Side-chain substitutions in a minibinder against an Hpt domain

The target is an Hpt domain-containing protein from Thalassospira lucentensis: MGLLDRSRFDEMSSALGKDQFAMLIELLPASYQEERAKILKAIEDKDHETFHRAAHTIKGMAGNMAAEDLAEYARSLETYDGAFDEEVHASIAELDRLNEQTVAAMHAALRG

The starting design is a 92-residue minibinder: MNIVEAIKSIGDPEIAAELRKKIKKVLRLIFRLNALIFDDDDDDDDGDEASKTAKKLRKSYKELLEFVKEHLPEHVEEVKEFFELVFKIFFR

Predicted starting complex, target first:
């Protein structure tokens, strides 16, 4: 399991061509920021349902792009029922790092 | 000519920006719908959200095509071909 399923990622790139596939790649960081904002609001409001739905959306978006590590980590947050304390903020920081690594990996993979 | 080249060829920056915005909106709805349909969880709450998302997708794609037909009629087929390919990749 890695940041990307390269076989599936490369199939999508070949089917659309690199220029057009780059447009799809741009959607992940924008969508991530939208869902991250919902996660932070859910933590503030102690709203586990909203937290789970936002994590679920990140899982789905990452899956669309063959980003297997990011999808798996988001899946682990999807069922989190613990207190919204320092541990959950550390988990969000790790999600951020993984998203940044994933976006970088997608751009590197697009170049070949 | 692909859709990236078509966008670059547009002389009016407001039209180019609006086209890009409408394309992104349709793409975001495709991604969301795909995630809802092919989620491997046994969460049946996704069914209502998928139906709502499919409605928004159909409306947004219609609006995109109407915009292209009005302002950029020479690019209508390029837009259709792009989204036909995207649909095949994600909803085969």
């Amino acid at each position: 399991m890695g940041l990307l399923d390269r076989s599936r990622f490369d199939e999508m790139s070949s089917a659309l061509g690199k220029d057009q596939f780059a447009m799809l790649i741009e959607l992940l960081p924008a969508s991530y920021q939208e869902e991250r904002a919902k996660i932070l609001k859910a933590i503030e409001d102690k709203d586990h349902e909203t937290f789970h739905r936002a994590a679920h959306t990140i899982k789905g978006m990452a899956g669309n792009m063959a980003a297997e590590d990011l999808a798996e980590y988001a899946r682990s947050l999807e069922t989190y029922d613990g207190a919204f304390d320092e541990e959950v903020h550390a988990s969000i920081a790790e999600l951020d790092r993984l998203n940044e690594q994933t976006v970088a990996a997608m751009h590197a993979a697009l170049r070949g | 000519m692909n859709i990236v080249e078509a966008i670059k060829s547009i002389g009016d920056p407001e039209i180019a920006a609006e086209l890009r915005k409408k394309i992104k909106k349709v793409l975001r709805l495709i991604f969301r719908l795909n995630a809802l349909i092919f989620d491997d969880d046994d969460d049946d709450d996704d069914g209502d959200e998928a139906s709502k998302t499919a409605k928004k997708l159909r409306k947004s794609y219609k609006e995109l095509l109407e915009f292209v037909k009005e302002h950029l009629p020479e690019h209508v087929e390029e837009v259709k071909e792009f989204f036909e390919l995207v649909f095949k990749i994600f909803f085969r």

The site lies on the target's helices. It includes a largely hydrophobic surface (M12, A15, L16, M23, L24, L27) bordered by D19 and Q20, the acidic residues E26, E34 and E35, and a stretch from R53 to M65 that contains H56 and two glycines. At the start, the binder meets it with its N-terminus, helices 2 and 4, and an aspartate-rich loop following helix 2.

All structures and outcomes here come from computed predictions, and no affinity has been measured. Each design is compared with its parent, the best design up to that point.

1. F31L shrinks an aromatic side chain in binder helix 2. F31 packs against target L24, L27, N64 and M65, and makes a backbone hydrogen bond to N64. The substitution likely makes the binder tighter, by prediction, and this design becomes the parent. L31 keeps only the contacts with N64, while binder K24 gains a salt bridge to target E26. The smaller side chain may let the helix settle more favorably, since its own reduced packing cannot explain the gain.

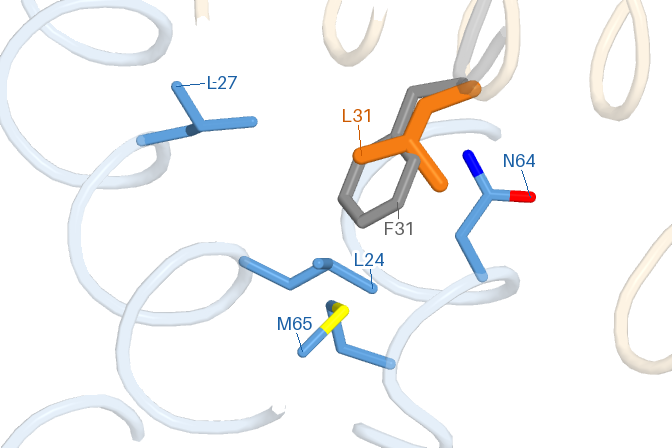
F31L beside target L24, L27, N64 and M65, with the old side chain in gray, the new one in orange and target residues in blue. Each close-up shows one of several predicted models, with close polar atoms joined by dashes; the discussion ignores those that don't recur across predictions.

2. R28Q removes a positive charge from helix 2, where the parent's R28 lies against target L27. The predicted change in binding is negligible, so the parent stays. Q28 rests on the same leucine, which suggests that the side chain's methylene groups suffice for this contact.

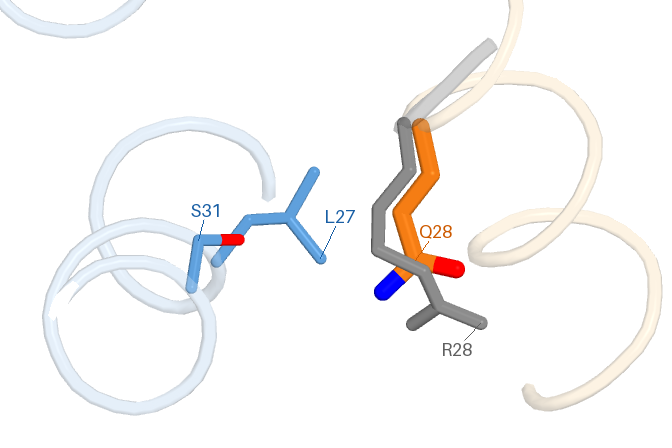
R28Q with target L27 and S31.

3. D41G removes a side chain from the acidic loop. D41 forms a salt bridge with target K59 but also sits near the like-charged E78. Judged against the parent, the variant's modelled hold is neither firmer nor looser. G41 has no lasting contact, and binder N34 now touches target N64. Losing an attraction together with a repulsion may leave little net effect.

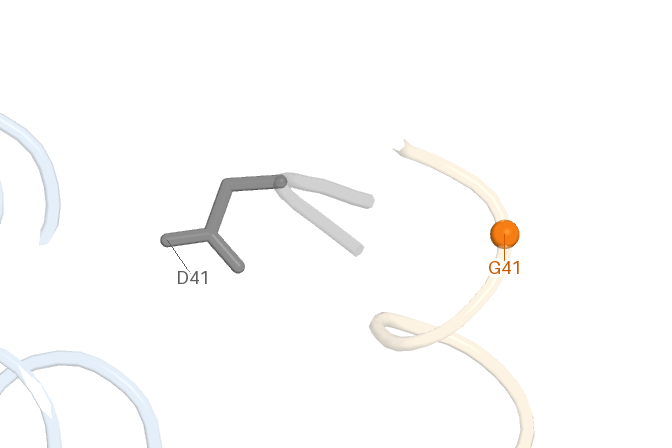
D41G, with the old binder overlaid on the new pose and no target residue near enough to draw.

4. R92N replaces the binder's last residue, which has no persistent contact with the target. The change seems to do nothing to predicted binding. N92 is equally unengaged, so the charge here probably matters little.

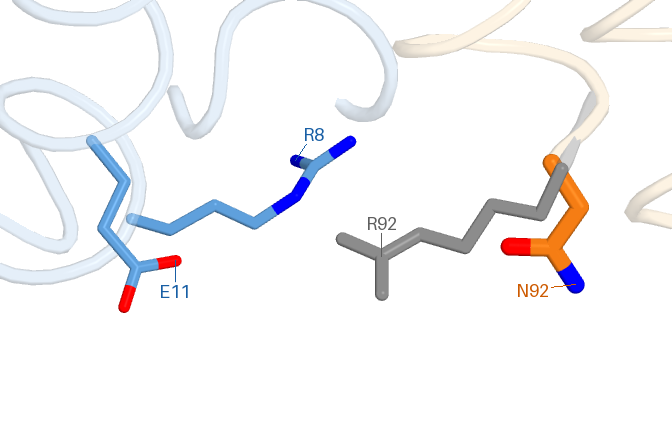
R92N with target R8 and E11.

5. D46N turns a loop carboxylate into an amide of similar size. D46 makes no stable contact with the target. The binder is predicted to be neither tighter nor looser than the parent. N46 also finds no partner, so neutralizing this position appears insufficient to alter the interface.

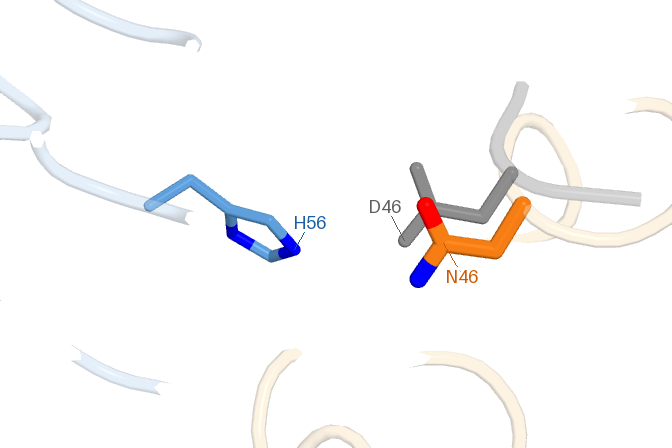
D46N with target H56.

6. D40R reverses the charge of another loop aspartate that has no regular target partner. The computed change in binding is essentially none. R40 only grazes target H56, apparently too lightly to count.

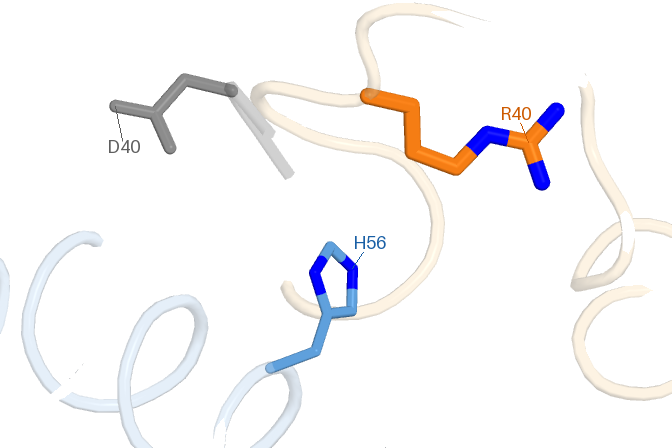
D40R near target H56, with the old binder overlaid on the new pose.

7. D40S puts a small, neutral side chain at the same unengaged position. Its predicted hold on the target matches the parent's. S40 stays clear of the target, while binder N34 touches target N64 and binder R32 approaches the like-charged target K38. With acidic, basic and neutral residues faring alike, position 40 seems to contribute little.

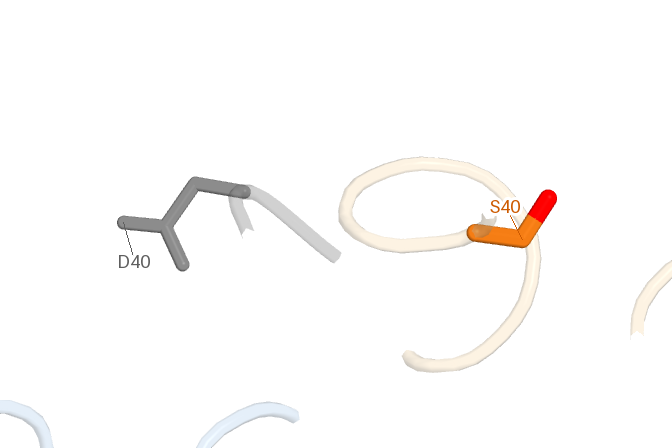
D40S, with the old binder overlaid on the new pose and no target residue within drawing range.

8. R28K keeps the positive charge at the helix 2 position where arginine packs against target L27. In the model, the change seems neither to help nor to hurt. K28 retains that packing and adds a salt bridge to target E34, and binder I23 meets target M23. Exposed salt bridges compete with water, which may explain why arginine, glutamine and lysine serve about equally here. The parent still carries F31L alone.

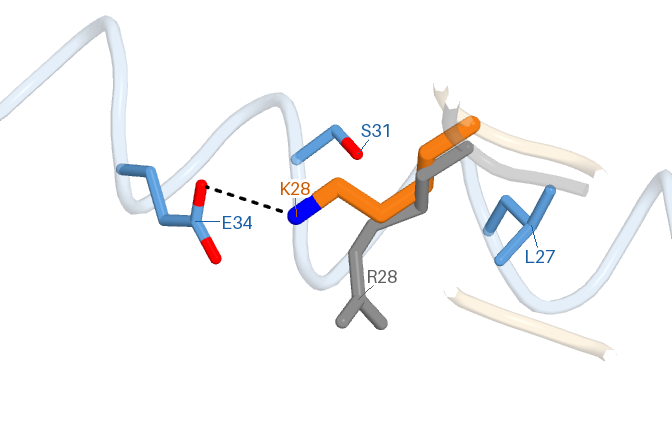
R28K with target L27, S31 and E34.

9. L85F enlarges a hydrophobic side chain in helix 4, where L85 packs against target L16. The binder is predicted to be far looser, and the substitution is dropped. F85 reaches target A15 as well as L16, but binder I89 loses A15, binder F90 loses target M12, and binder L31 no longer packs on target N64. Charge contacts shift too, with binder R32 pairing with target E35. The ring probably crowds a closely fitted surface and displaces its neighbors from the target.

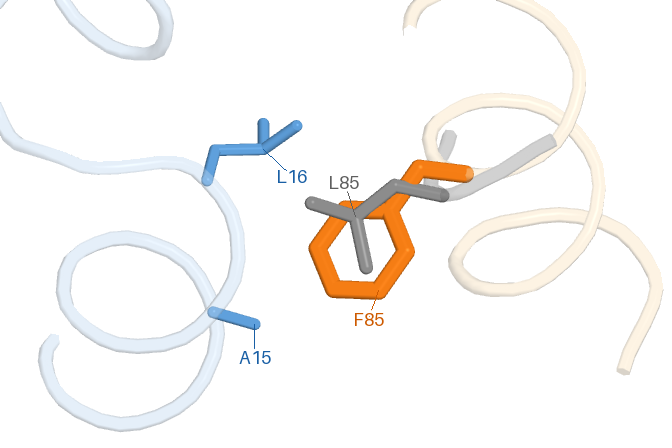
L85F with target A15 and L16.

10. D39Q lengthens and neutralizes a loop residue. D39 packs against and hydrogen-bonds to target H56, forms a salt bridge with K59, and lies near the acidic E78. The predicted change in binding is negligible. Q39 merely brushes target K59, G60, G63 and N64, and binder R28 leaves target L27. As at position 41, relief from repulsion may offset the lost polar bonds.

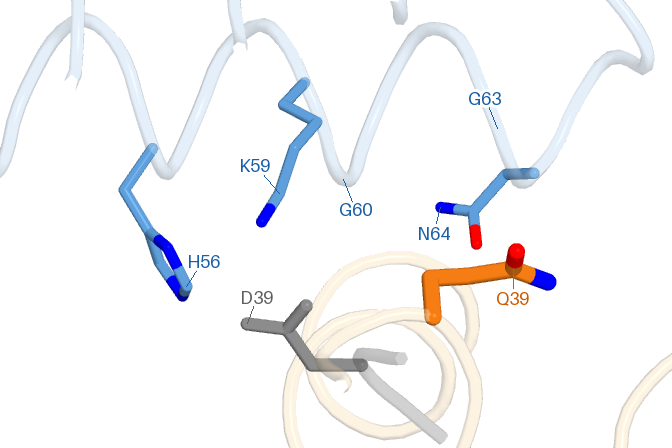
D39Q with target H56, K59, G60, G63 and N64.

11. D46L places a hydrophobic side chain in the loop, where the parent's aspartate has no lasting target contact. Judged against the parent, the variant's predicted hold is firmer, and F31L/D46L becomes the new parent. L46 packs against target R53 and H56. Elsewhere, binder L27 gains target M23, and binder R32 pairs with target E35 while nearing K38. Binder L31 loses its contacts with target N64, and binder D39 loses its hydrogen bond to H56. Since asparagine at 46 made no difference, the gain probably comes from nonpolar packing on the arginine's stem and the histidine ring, rather than from charge removal alone.

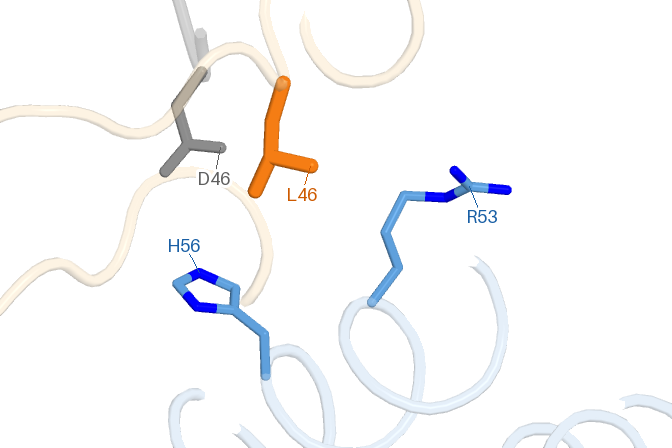
D46L with target R53 and H56.

12. D45G removes the neighboring loop side chain, which has no steady partner on the target. The change seems to leave predicted binding as it was. G45 makes no contact either. Binder N34 loses a backbone hydrogen bond to target N64, apparently at little net cost.

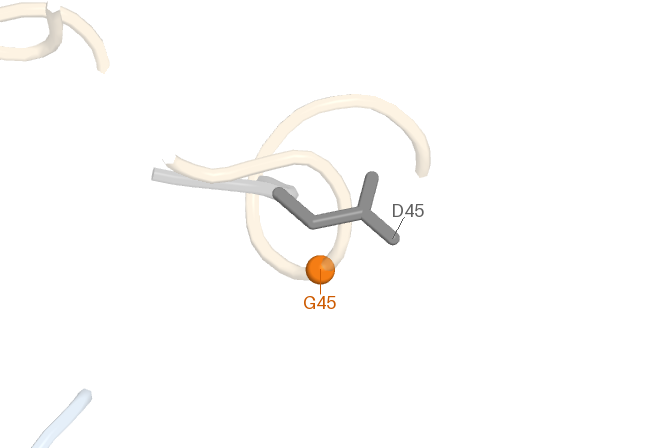
D45G, with no target residue close enough to be shown.

13. I3V trims one carbon from the start of helix 1. I3 packs against target Q20 and M23 and makes a backbone hydrogen bond to Q20. The binder is expected to be neither tighter nor looser. V3 gives up M23 but keeps both interactions with Q20, suggesting that the extra reach of isoleucine is dispensable.

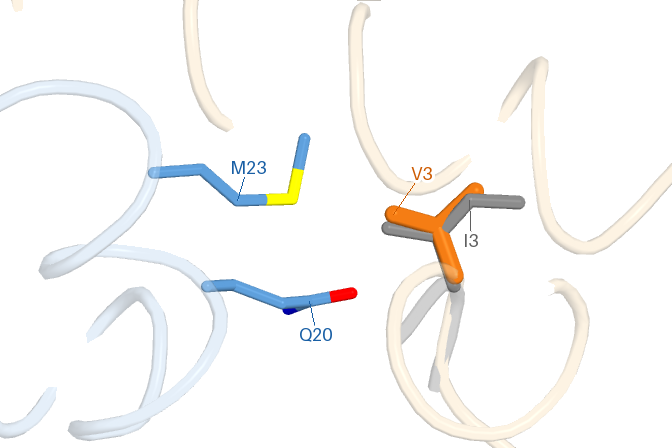
I3V with target Q20 and M23.

14. L36Y introduces an aromatic ring late in helix 2, where L36 makes a backbone hydrogen bond to target H56. The computed change in binding is again about nil. Y36 packs against target T57 instead, binder R32 gains a salt bridge to target E34, and binder N34 loses its backbone bond to target N64. These gains and losses may roughly cancel, and the parent is unchanged.

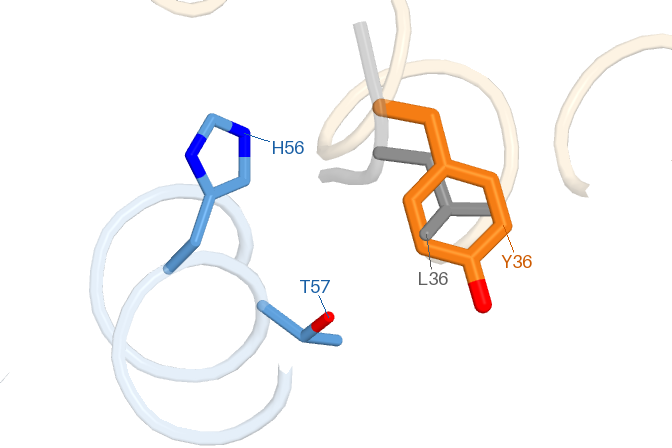
L36Y with target H56 and T57.

15. N2L exchanges an amide for a hydrophobic side chain of similar size just before helix 1. N2 hydrogen-bonds to target D19 and packs against Q20. Against the parent, the modelled hold is looser, so N2 stays. L2 still lies on Q20, but its side chain cannot donate a hydrogen bond to D19, a likely reason for the loss. Asparagine also caps helix N-termini well, and that role may contribute.

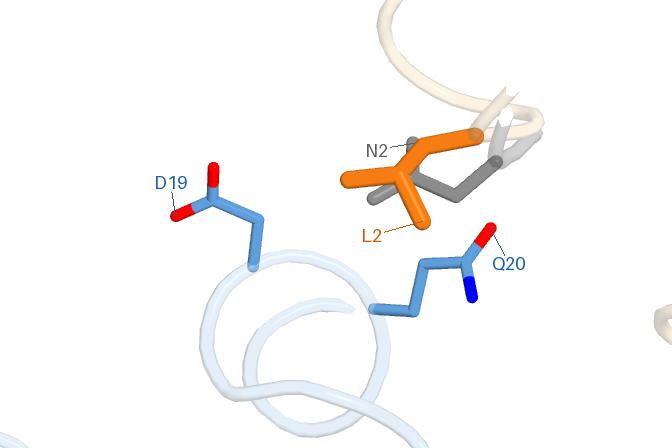
N2L with target D19 and Q20.

16. N2I tries a beta-branched side chain in place of the same asparagine, the partner of target D19 and Q20. The change seems to hurt predicted binding, and it is not kept. I2 lacks the D19 bond and hardly reaches Q20. Binder V4, L27 and N34 lose contacts with target M23, L27 and N64, respectively, although binder I23 and L31 pick up target M23 and L24. The two hydrophobic replacements together point to a need for a polar side chain here.

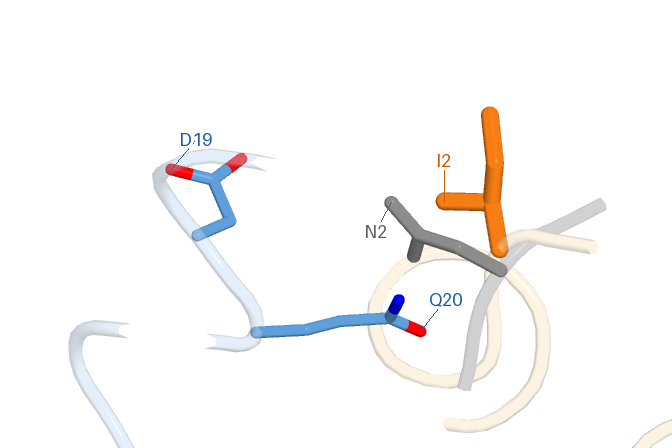
N2I with target D19 and Q20.

17. A35H puts a ring in helix 2 where a methyl group nestles against target T57, G60 and M61. The binder is predicted to be looser, so the parent stands. H35 packs against target H56 and G60 and hydrogen-bonds to H56, but gives up T57 and M61. Binder L31 gains contacts with target M61 and N64, while binder N2 loses its bond to target D19 and binder L27 leaves target M23. A glycine in a target helix permits close approach, so a bulky residue opposite it probably shifts the whole binder.

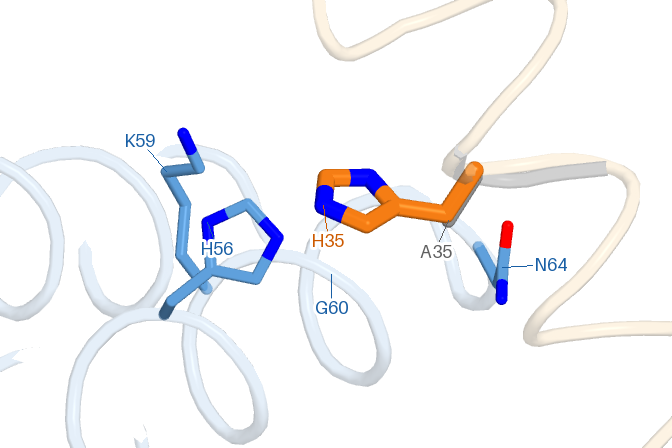
A35H with target H56, K59, G60 and N64, the old binder overlaid on the new pose.

18. F82I replaces an aromatic ring in helix 4 with a smaller, branched side chain. F82 packs against target L16 and Q20. The predicted change in binding is a large decrease, and the substitution is dropped. I82 loses L16 and scarcely touches Q20. Binder I3 and V4 also stop packing on Q20, and binder N34 loses its backbone bond to target N64. New contacts from binder V86 to target L16 and binder L31 to target L24 do not compensate. The ring likely fills the space where binder helices 1 and 4 meet the target, supporting both.

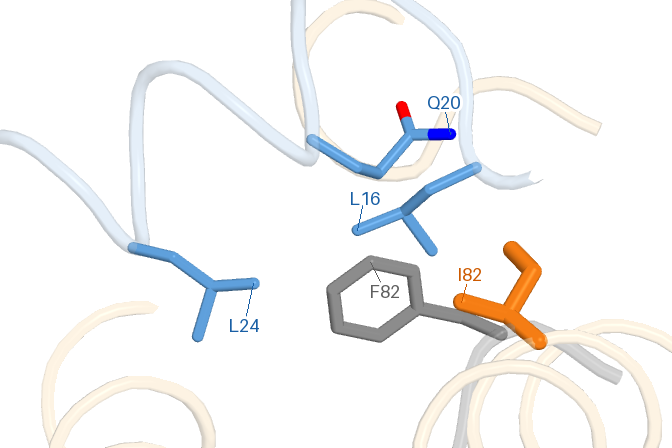
F82I with target L16, Q20 and L24.

The best design overall is F31L/D46L, which is predicted to bind better than the starting design and has a confidently modelled interface: MNIVEAIKSIGDPEIAAELRKKIKKVLRLILRLNALIFDDDDDDDLGDEASKTAKKLRKSYKELLEFVKEHLPEHVEEVKEFFELVFKIFFR

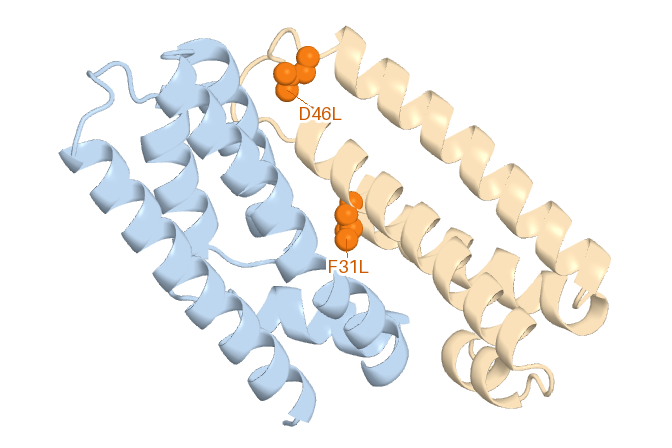
The final complex, with the target in pale blue, the binder in pale orange and the side chains that differ from the start as orange spheres.

For this target, the predictions favor a closely fitted hydrophobic face on binder helix 4, with phenylalanine at 82 and leucine at 85 against target L16. Binder I89 and F90 extend that face to target M12 and its neighbors, though neither was varied. At the binder's N-terminus, they favor asparagine at 2 to hydrogen-bond with target D19, and either isoleucine or valine at 3 beside target Q20. In helix 2, leucine is preferred to phenylalanine at 31, and a small residue suits position 35, opposite target G60. In the loop, leucine at 46 adds useful packing on target R53 and H56.

The changes predicted to weaken binding, and so to avoid, are extra bulk at binder positions 35 or 85, loss of the ring at 82, and a hydrophobic residue at 2. Changing charge at binder positions 28, 39, 40, 41, 45 or 92 makes little predicted difference, so the fit of the side chains appears to matter more here than the charge around the rim.